# Fitting a minibinder to a Nudix hydrolase domain

We start with a 72-residue minibinder, modelled against a Nudix hydrolase domain-containing protein. Every structure here was computed, and every effect on binding was inferred from scoring the predicted interface rather than measured.

Target: MIERFPLLFAPKRWDWAGVDGRFSVENPPAELVTKVHLVGFDGDRIVLCRDARPVWFLPGGSREPDESLTECAARELLEEAGAVLRGPLYVVGAHTCLSDRPGPYRPHHPHPEQAWLWCFADVAVEAAPLNPPGAEQVVEVRAVELAEARQLLLSDGAWFPELVELAVELRTAGTAPLL

Starting binder: RRFNEDRGKDDDKKKKKEPSSDDEDILYFLQLLLIIFKLIIKNKDNPRIYKILKSLLKRVLKRLGNFIKKLQ

The two are predicted to dock like this:
Amino acid sequence: MIERFPLLFAPKRWDWAGVDGRFSVENPPAELVTKVHLVGFDGDRIVLCRDARPVWFLPGGSREPDESLTECAARELLEEAGAVLRGPLYVVGAHTCLSDRPGPYRPHHPHPEQAWLWCFADVAVEAAPLNPPGAEQVVEVRAVELAEARQLLLSDGAWFPELVELAVELRTAGTAPLL
Amino acid sequence: RRFNEDRGKDDDKKKKKEPSSDDEDILYFLQLLLIIFKLIIKNKDNPRIYKILKSLLKRVLKRLGNFIKKLQ
Repeated sequence: MIERFPLLFAPKRWDWAGVDGRFSVENPPAELVTKVHLVGFDGDRIVLCRDARPVWFLPGGSREPDESLTECAARELLEEAGAVLRGPLYVVGAHTCLSDRPGPYRPHHPHPEQAWLWCFADVAVEAAPLNPPGAEQVVEVRAVELAEARQLLLSDGAWFPELVELAVELRTAGTAPLL
Repeated sequence: RRFNEDRGKDDDKKKKKEPSSDDEDILYFLQLLLIIFKLIIKNKDNPRIYKILKSLLKRVLKRLGNFIKKLQ
């Protein structure tokens, strides 16, 4: 698996968050999960969001206090993609992140370890993105075939095409849901 | 929210954008409530989707209540 997805599994540094991360296909402990992102399948098409620069990206974001993983996924899909969950979440994997800061950058986050969860799920695009005020604005939502998703996601980073490829493989294999 | 390490930098960096006004936040809450109620009506016969939407509604109402407390 690592040999097939070298960019996905390569060690990563996110200076904006002060963390070093490693991708694993394991389901992390739910209490460590601070972010949830989705490969959303509207039928066999993958839901992508675009900003004005343009950058194409997968919907998701930070977990709110006392928010379940499903609640976080549902909220982020609605806000960023105008989409609703049509089924359970399935784990693709997570970045296990280790902070070099003295404390958590949000009061409700675990520290120094946190997990940034990737899921796939069936979704349906039903509205325009809601674009919360003060947040980065989504200007287009598109459901596209895998080949196009891989091409468009290069605008966000070289490992995202590998992430989506893995999600499609897991979906085709019929993995068990997160719960 | 995006993973991209080379843009905007993080959720904390987004907070450096000009803050929304109270009017913009109120309008956002109204839009969010409207779409959630429409989706509840559309999906009332699907128990899984309905349960998720009810949970979202409860969370939005709690956030709105907290926002209203701060309007003093």

The binder lay across several patches of the target. At its N-terminus, Phe3 sat in an aromatic pocket formed by target Trp14, His37, Trp116, Trp118, Trp159 and Phe160. Its second helix laid Tyr28, Leu32, Ile35 and Leu39 along a stretch that included target Val84, Ala127, Leu130 and Pro133. Its third helix brought Ile52, Leu56 and Arg59 against the target helix around Glu71 and the acidic loop before it.

Each variant was compared with its parent, the best design up to that point. All mutations were in the binder.

## 1. E5D + R48I

E5D + R48I was predicted to bind worse, so we kept the starting design. Glu5 had only grazed target Trp16. Asp5 made a backbone hydrogen bond there, but sat near the like charge of target Glu136. Ile48 gave up the arginine's packing on target Gly87 and Pro88. The pose shifted, and binder Arg63 lost its salt bridge to target Glu64. Repulsion may have contributed, but we cannot separate the two mutations.

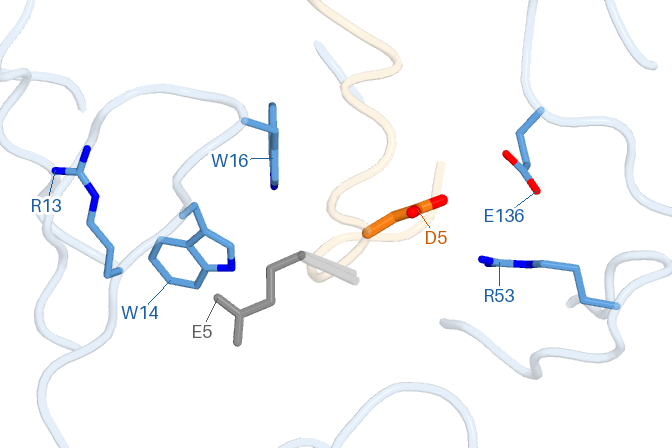
E5D near target Trp14, Trp16, Arg53 and Glu136, with the old side chain gray, the new one orange and target residues blue. These views use one predicted model apiece and draw its polar contacts as dashes; the text goes by what most predictions agree on, which may be fewer bonds.

## 2. R48Q

R48Q ranked about level with the parent and was set aside. Glutamine made no lasting contact where the arginine had rested on target Gly87 and Pro88, which suggests that this packing was worth little.

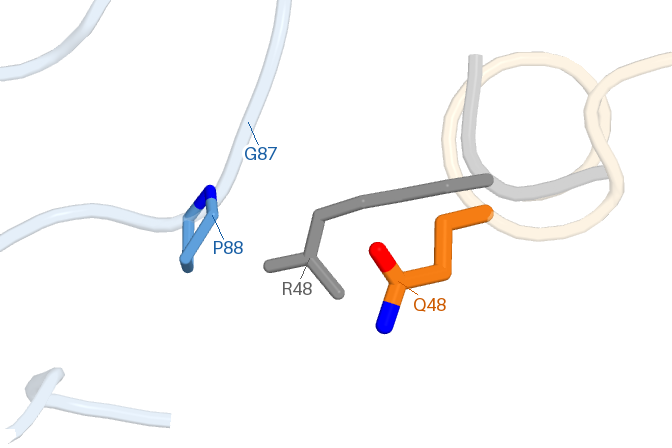
R48Q beside target Gly87 and Pro88.

## 3. I36L + S55R

With I36L + S55R, predicted binding hardly moved, and the parent stayed. Leu36 packed on target Leu78, which the isoleucine had only brushed. Arg55 still lay against target Glu71, but lost the serine's hydrogen bond and formed no salt bridge. Notice that placing opposite charges side by side did not ensure that they paired.

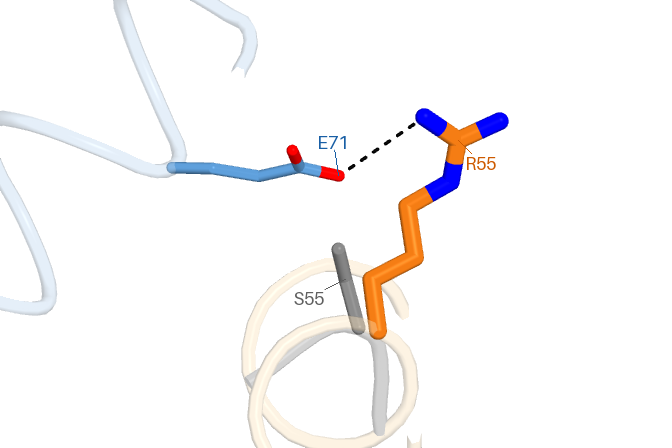
S55R beside target Glu71.

## 4. N43Y

N43Y was predicted to bind far more tightly and became the parent. Asn43, on the second helix, had made no consistent contact. Tyrosine packed on target Val84 and Glu126 and hydrogen-bonded to that glutamate. Elsewhere, binder Glu24 settled on target Pro133, and binder Ile36 on target Leu78.

Why might tyrosine suit this spot? Its ring can cover nonpolar surface beyond an asparagine's reach, while its hydroxyl can satisfy a carboxylate. This was a single mutation, so we can credit it with the gain.

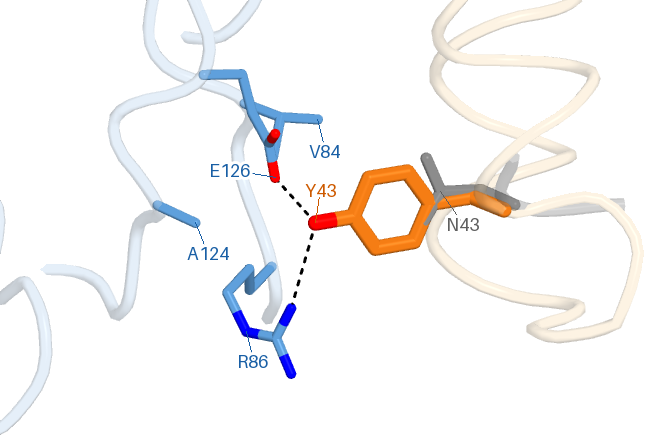
N43Y among target Val84, Arg86, Ala124 and Glu126.

## 5. R1A + E18F

R1A + E18F scored much like its Tyr43 parent and was dropped. In that parent, Arg1 only skimmed target Glu80 and Glu136, and alanine was similarly loose beside target His37. Phe18 just reached target Gly134, where the glutamate had held no contact. The new ring apparently found little surface to cover.

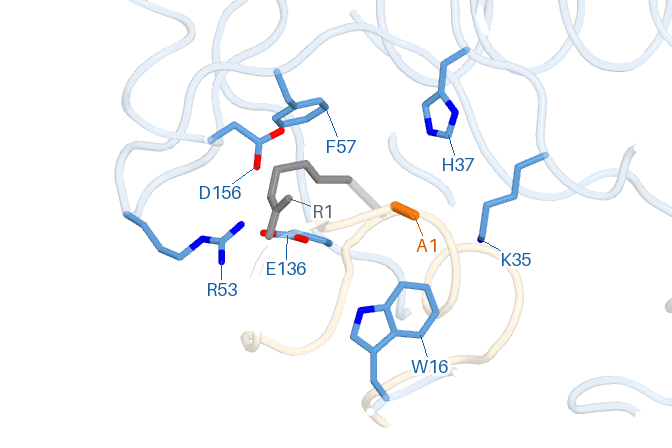
R1A with target Trp16, Lys35, His37 and Glu136.

## 6. R2P + L32E

R2P + L32E ranked higher, and both mutations were carried forward. In the parent, Arg2 had made only glancing contacts. Pro2 packed on target Val55, Phe57 and Glu136, and its neighbors gained backbone hydrogen bonds: Arg1 to target Gly60 and Glu80, and Phe3 to target Asp156. Proline restricts the backbone, so it may have helped seat this segment.

Glu32 packed on target Leu130, which the leucine had only grazed in this parent. However, it also brought a negative charge close to target Glu79, and binder Tyr28 lost its hydrogen bond to that residue. Neither mutation was tested alone, so the gain belongs to the pair.

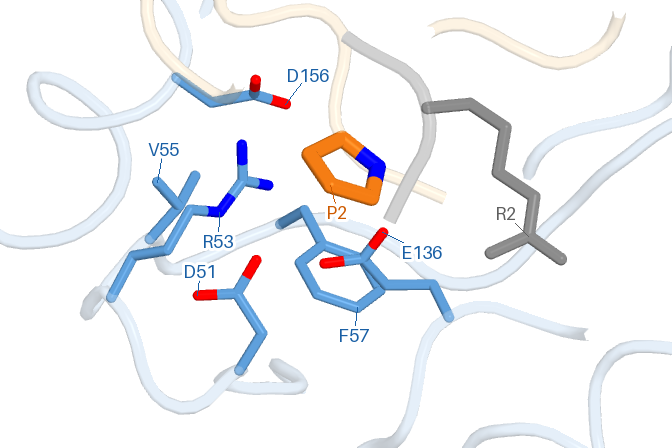
R2P near target Val55, Phe57 and Glu136, with the old binder laid onto the new pose.

## 7. D10E + K15D

D10E + K15D made no clear difference to the ranking and was not kept. Glu10 formed a backbone-to-backbone hydrogen bond with target Trp16, which the aspartate had scarcely met. Asp15 brushed target Tyr105, where the lysine had no regular partner. The contacts do not explain why the added bond brought no gain.

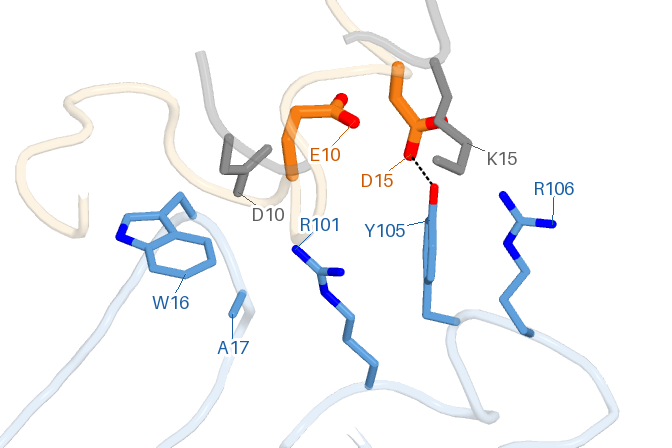
D10E + K15D near target Trp16, Arg101, Tyr105 and Arg106.

## 8. D12T + R48A

The score could barely distinguish D12T + R48A from the parent, which we retained. Thr12 lost the aspartate's packing and backbone hydrogen bond at target Tyr105, and Ala48 let go of target Gly87. Both positions left the interface without evident cost, suggesting that neither was an anchor.

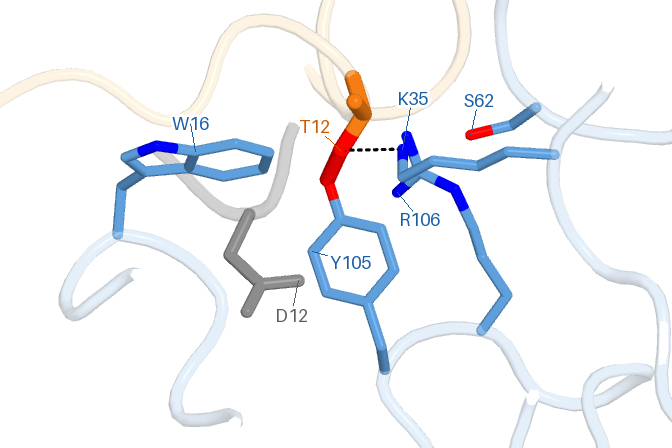
D12T near target Tyr105 and Arg106, with the old binder laid onto the new pose.

## 9. R48H + I49V

R48H + I49V was predicted to bind about as well as the parent and went no further. His48 packed on target Gly87, as arginine had, and added a hydrogen bond to its backbone. Val49, a carbon smaller than isoleucine, still rested on target Arg86. This end of the third helix seemed fairly permissive.

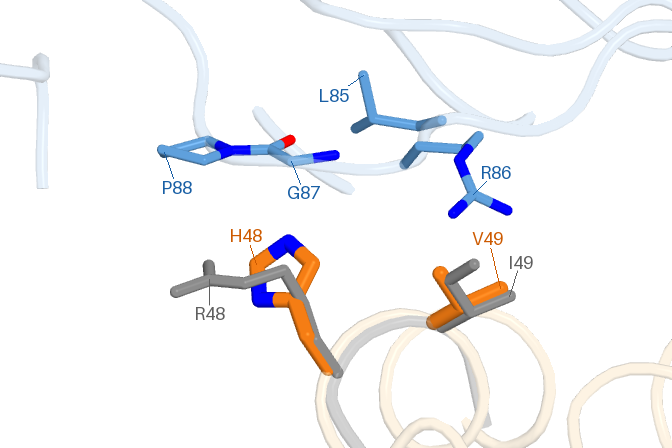
R48H + I49V along target Leu85, Arg86, Gly87 and Pro88.

## 10. R1M

R1M left the ranking essentially unchanged, so Arg1 remained. Methionine preserved the backbone hydrogen bonds to target Gly60 and Glu80, added one to target Leu58, and packed on target Trp16, Lys35, His37, Gly60 and Gly61. That looked like a richer interface, and the contacts alone do not tell us why it earned nothing.

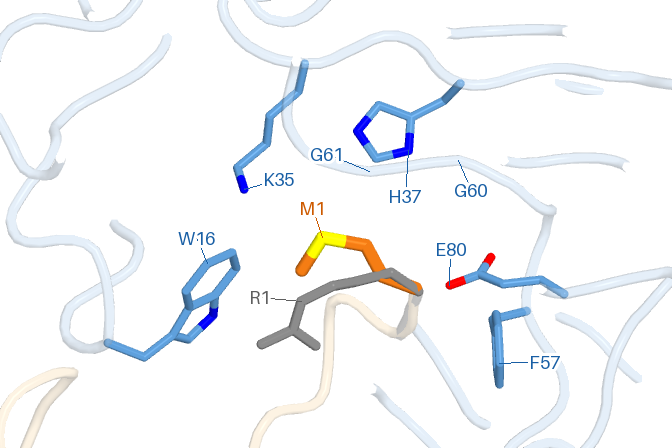
R1M among target Trp16, Lys35, His37, Gly60 and Glu80.

## 11. F3M

For F3M, predicted affinity was close to the parent's, and we kept phenylalanine. Met3 stayed against target Trp14, Trp116, Trp118 and Phe160. It lost target His37 and Trp159, but gained packing and a backbone hydrogen bond at target Trp16. Methionine is flexible and its sulfur sits well against aromatic rings, which may be why it could stand in.

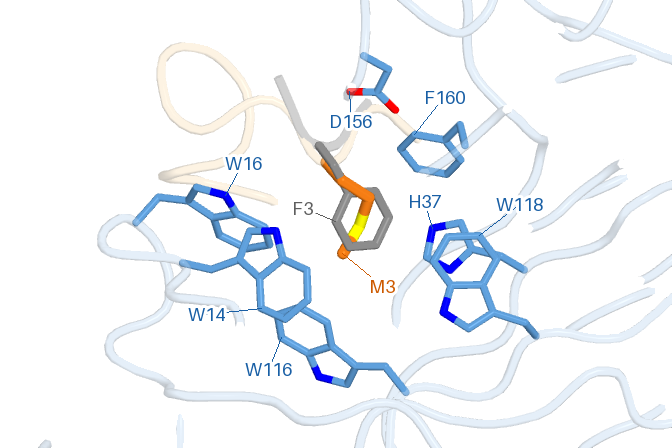
F3M among target Trp14, Trp16, His37, Trp116, Trp118 and Phe160.

## 12. R7Y + D12E

R7Y + D12E was neither superior nor inferior by the score, and the parent stood. Tyr7 packed on target Arg53, whereas the arginine had just grazed target Trp16. Glu12 kept the aspartate's contacts with target Tyr105 and reached a salt bridge with target Arg101. Exposed ion pairs compete with water, which could explain the lack of benefit.

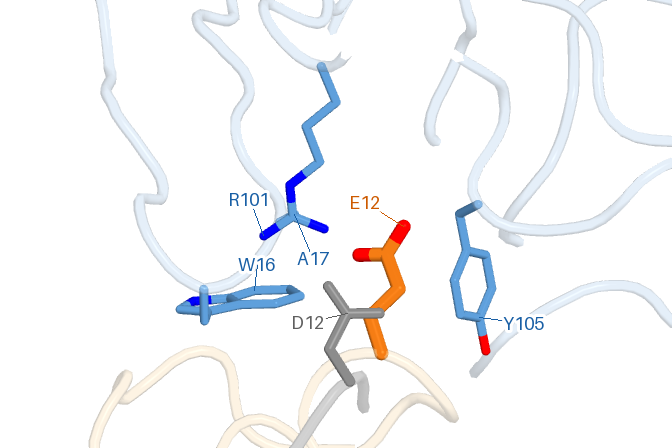
D12E near target Arg101 and Tyr105.

## 13. F3M + Y28F

F3M + Y28F ranked alongside the parent and was not adopted. Met3 made the same exchange of contacts as before. Phe28 matched the tyrosine's packing on target Leu130, Pro132 and Pro133. With the hydrogen bond to target Glu79 already gone in this parent, the ring was probably the useful part.

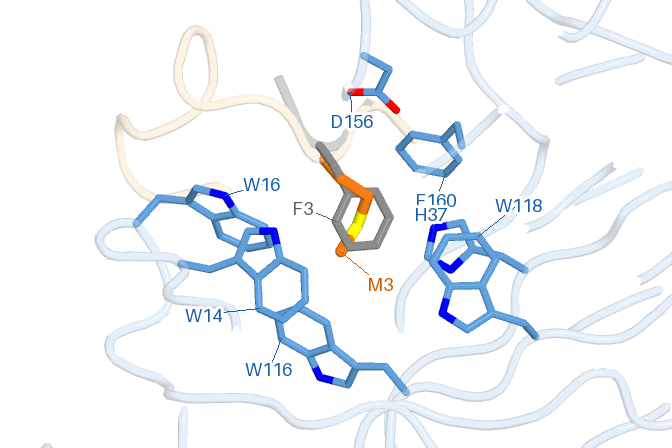
F3M with target Trp14, Trp16, Trp116, Trp118 and Phe160.

## 14. S20A

Predicted binding held steady with S20A, and the serine stayed. Both small side chains packed on target Pro133, so the hydroxyl appeared to add little there.

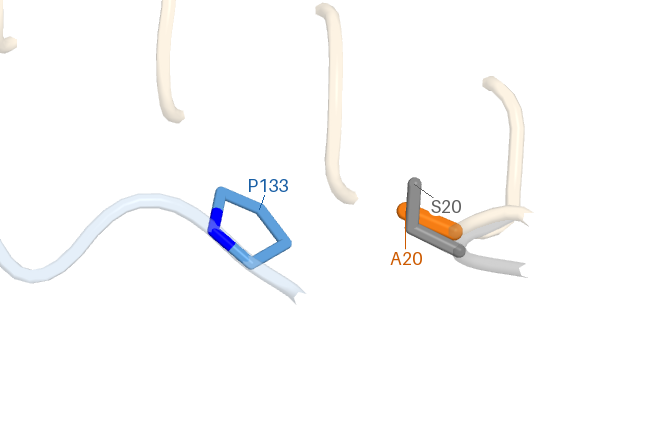
S20A beside target Pro133.

## 15. L53M + L56N

L53M + L56N was predicted to bind far more weakly and was rejected. Met53, like the leucine, hardly reached target Val84. But where Leu56 had packed on target Ala74 and Arg75, asparagine made only faint contact. Binder Arg59 also lost its packing and salt bridge with target Glu71.

A shorter, polar amide is a poor substitute for leucine against a methyl group and an arginine's aliphatic stem. That makes L56N the likelier cause, although no variant isolated it.

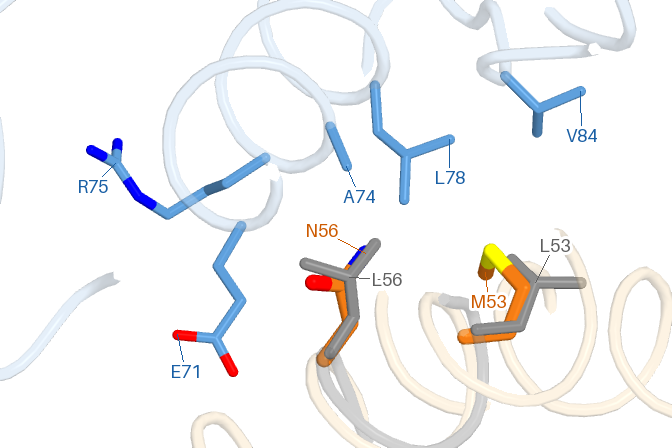
L53M + L56N near target Glu71, Ala74, Arg75, Leu78 and Val84.

## What the predictions favored

The best design came from variant 6 and carried R2P + L32E + N43Y. It ranked far higher than the start, and its interface was predicted with confidence.

Final binder: RPFNEDRGKDDDKKKKKEPSSDDEDILYFLQELLIIFKLIIKYKDNPRIYKILKSLLKRVLKRLGNFIKKLQ

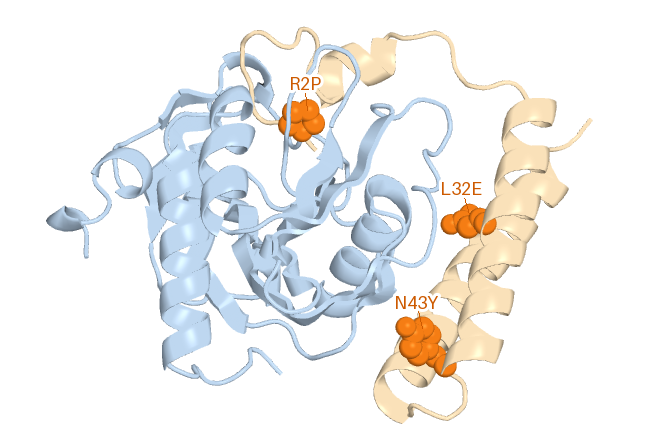
The whole final complex, with the target pale blue, the binder pale orange and the side chains changed from the start as orange spheres.

So what did this target want? The clearest predicted preference was for tyrosine at binder position 43, covering target Val84 and hydrogen-bonding to target Glu126. At the N-terminus, the models accepted either phenylalanine or methionine at position 3 in the aromatic pocket. They favored Pro2 together with Glu32, though their separate contributions remained unknown.

The second helix presented an aromatic ring at 28 and aliphatic side chains at 35 and 39. The third presented Ile52 and Leu56 to nonpolar surface, and Arg59 to target Glu64, Glu67 and Glu71. Positions 35, 39, 52 and 59 were never mutated, so their roles rested on modelled contacts alone.

Binder positions 1, 12, 20 and 48 tolerated some substitutions, and extra contacts at 1, 12 and 48 brought no clear gain. The predictions argued against E5D + R48I, which shifted the pose, and strongly against L53M + L56N. They favored keeping a hydrophobic side chain at 56, with the neighboring Arg59 paired to the target's glutamates.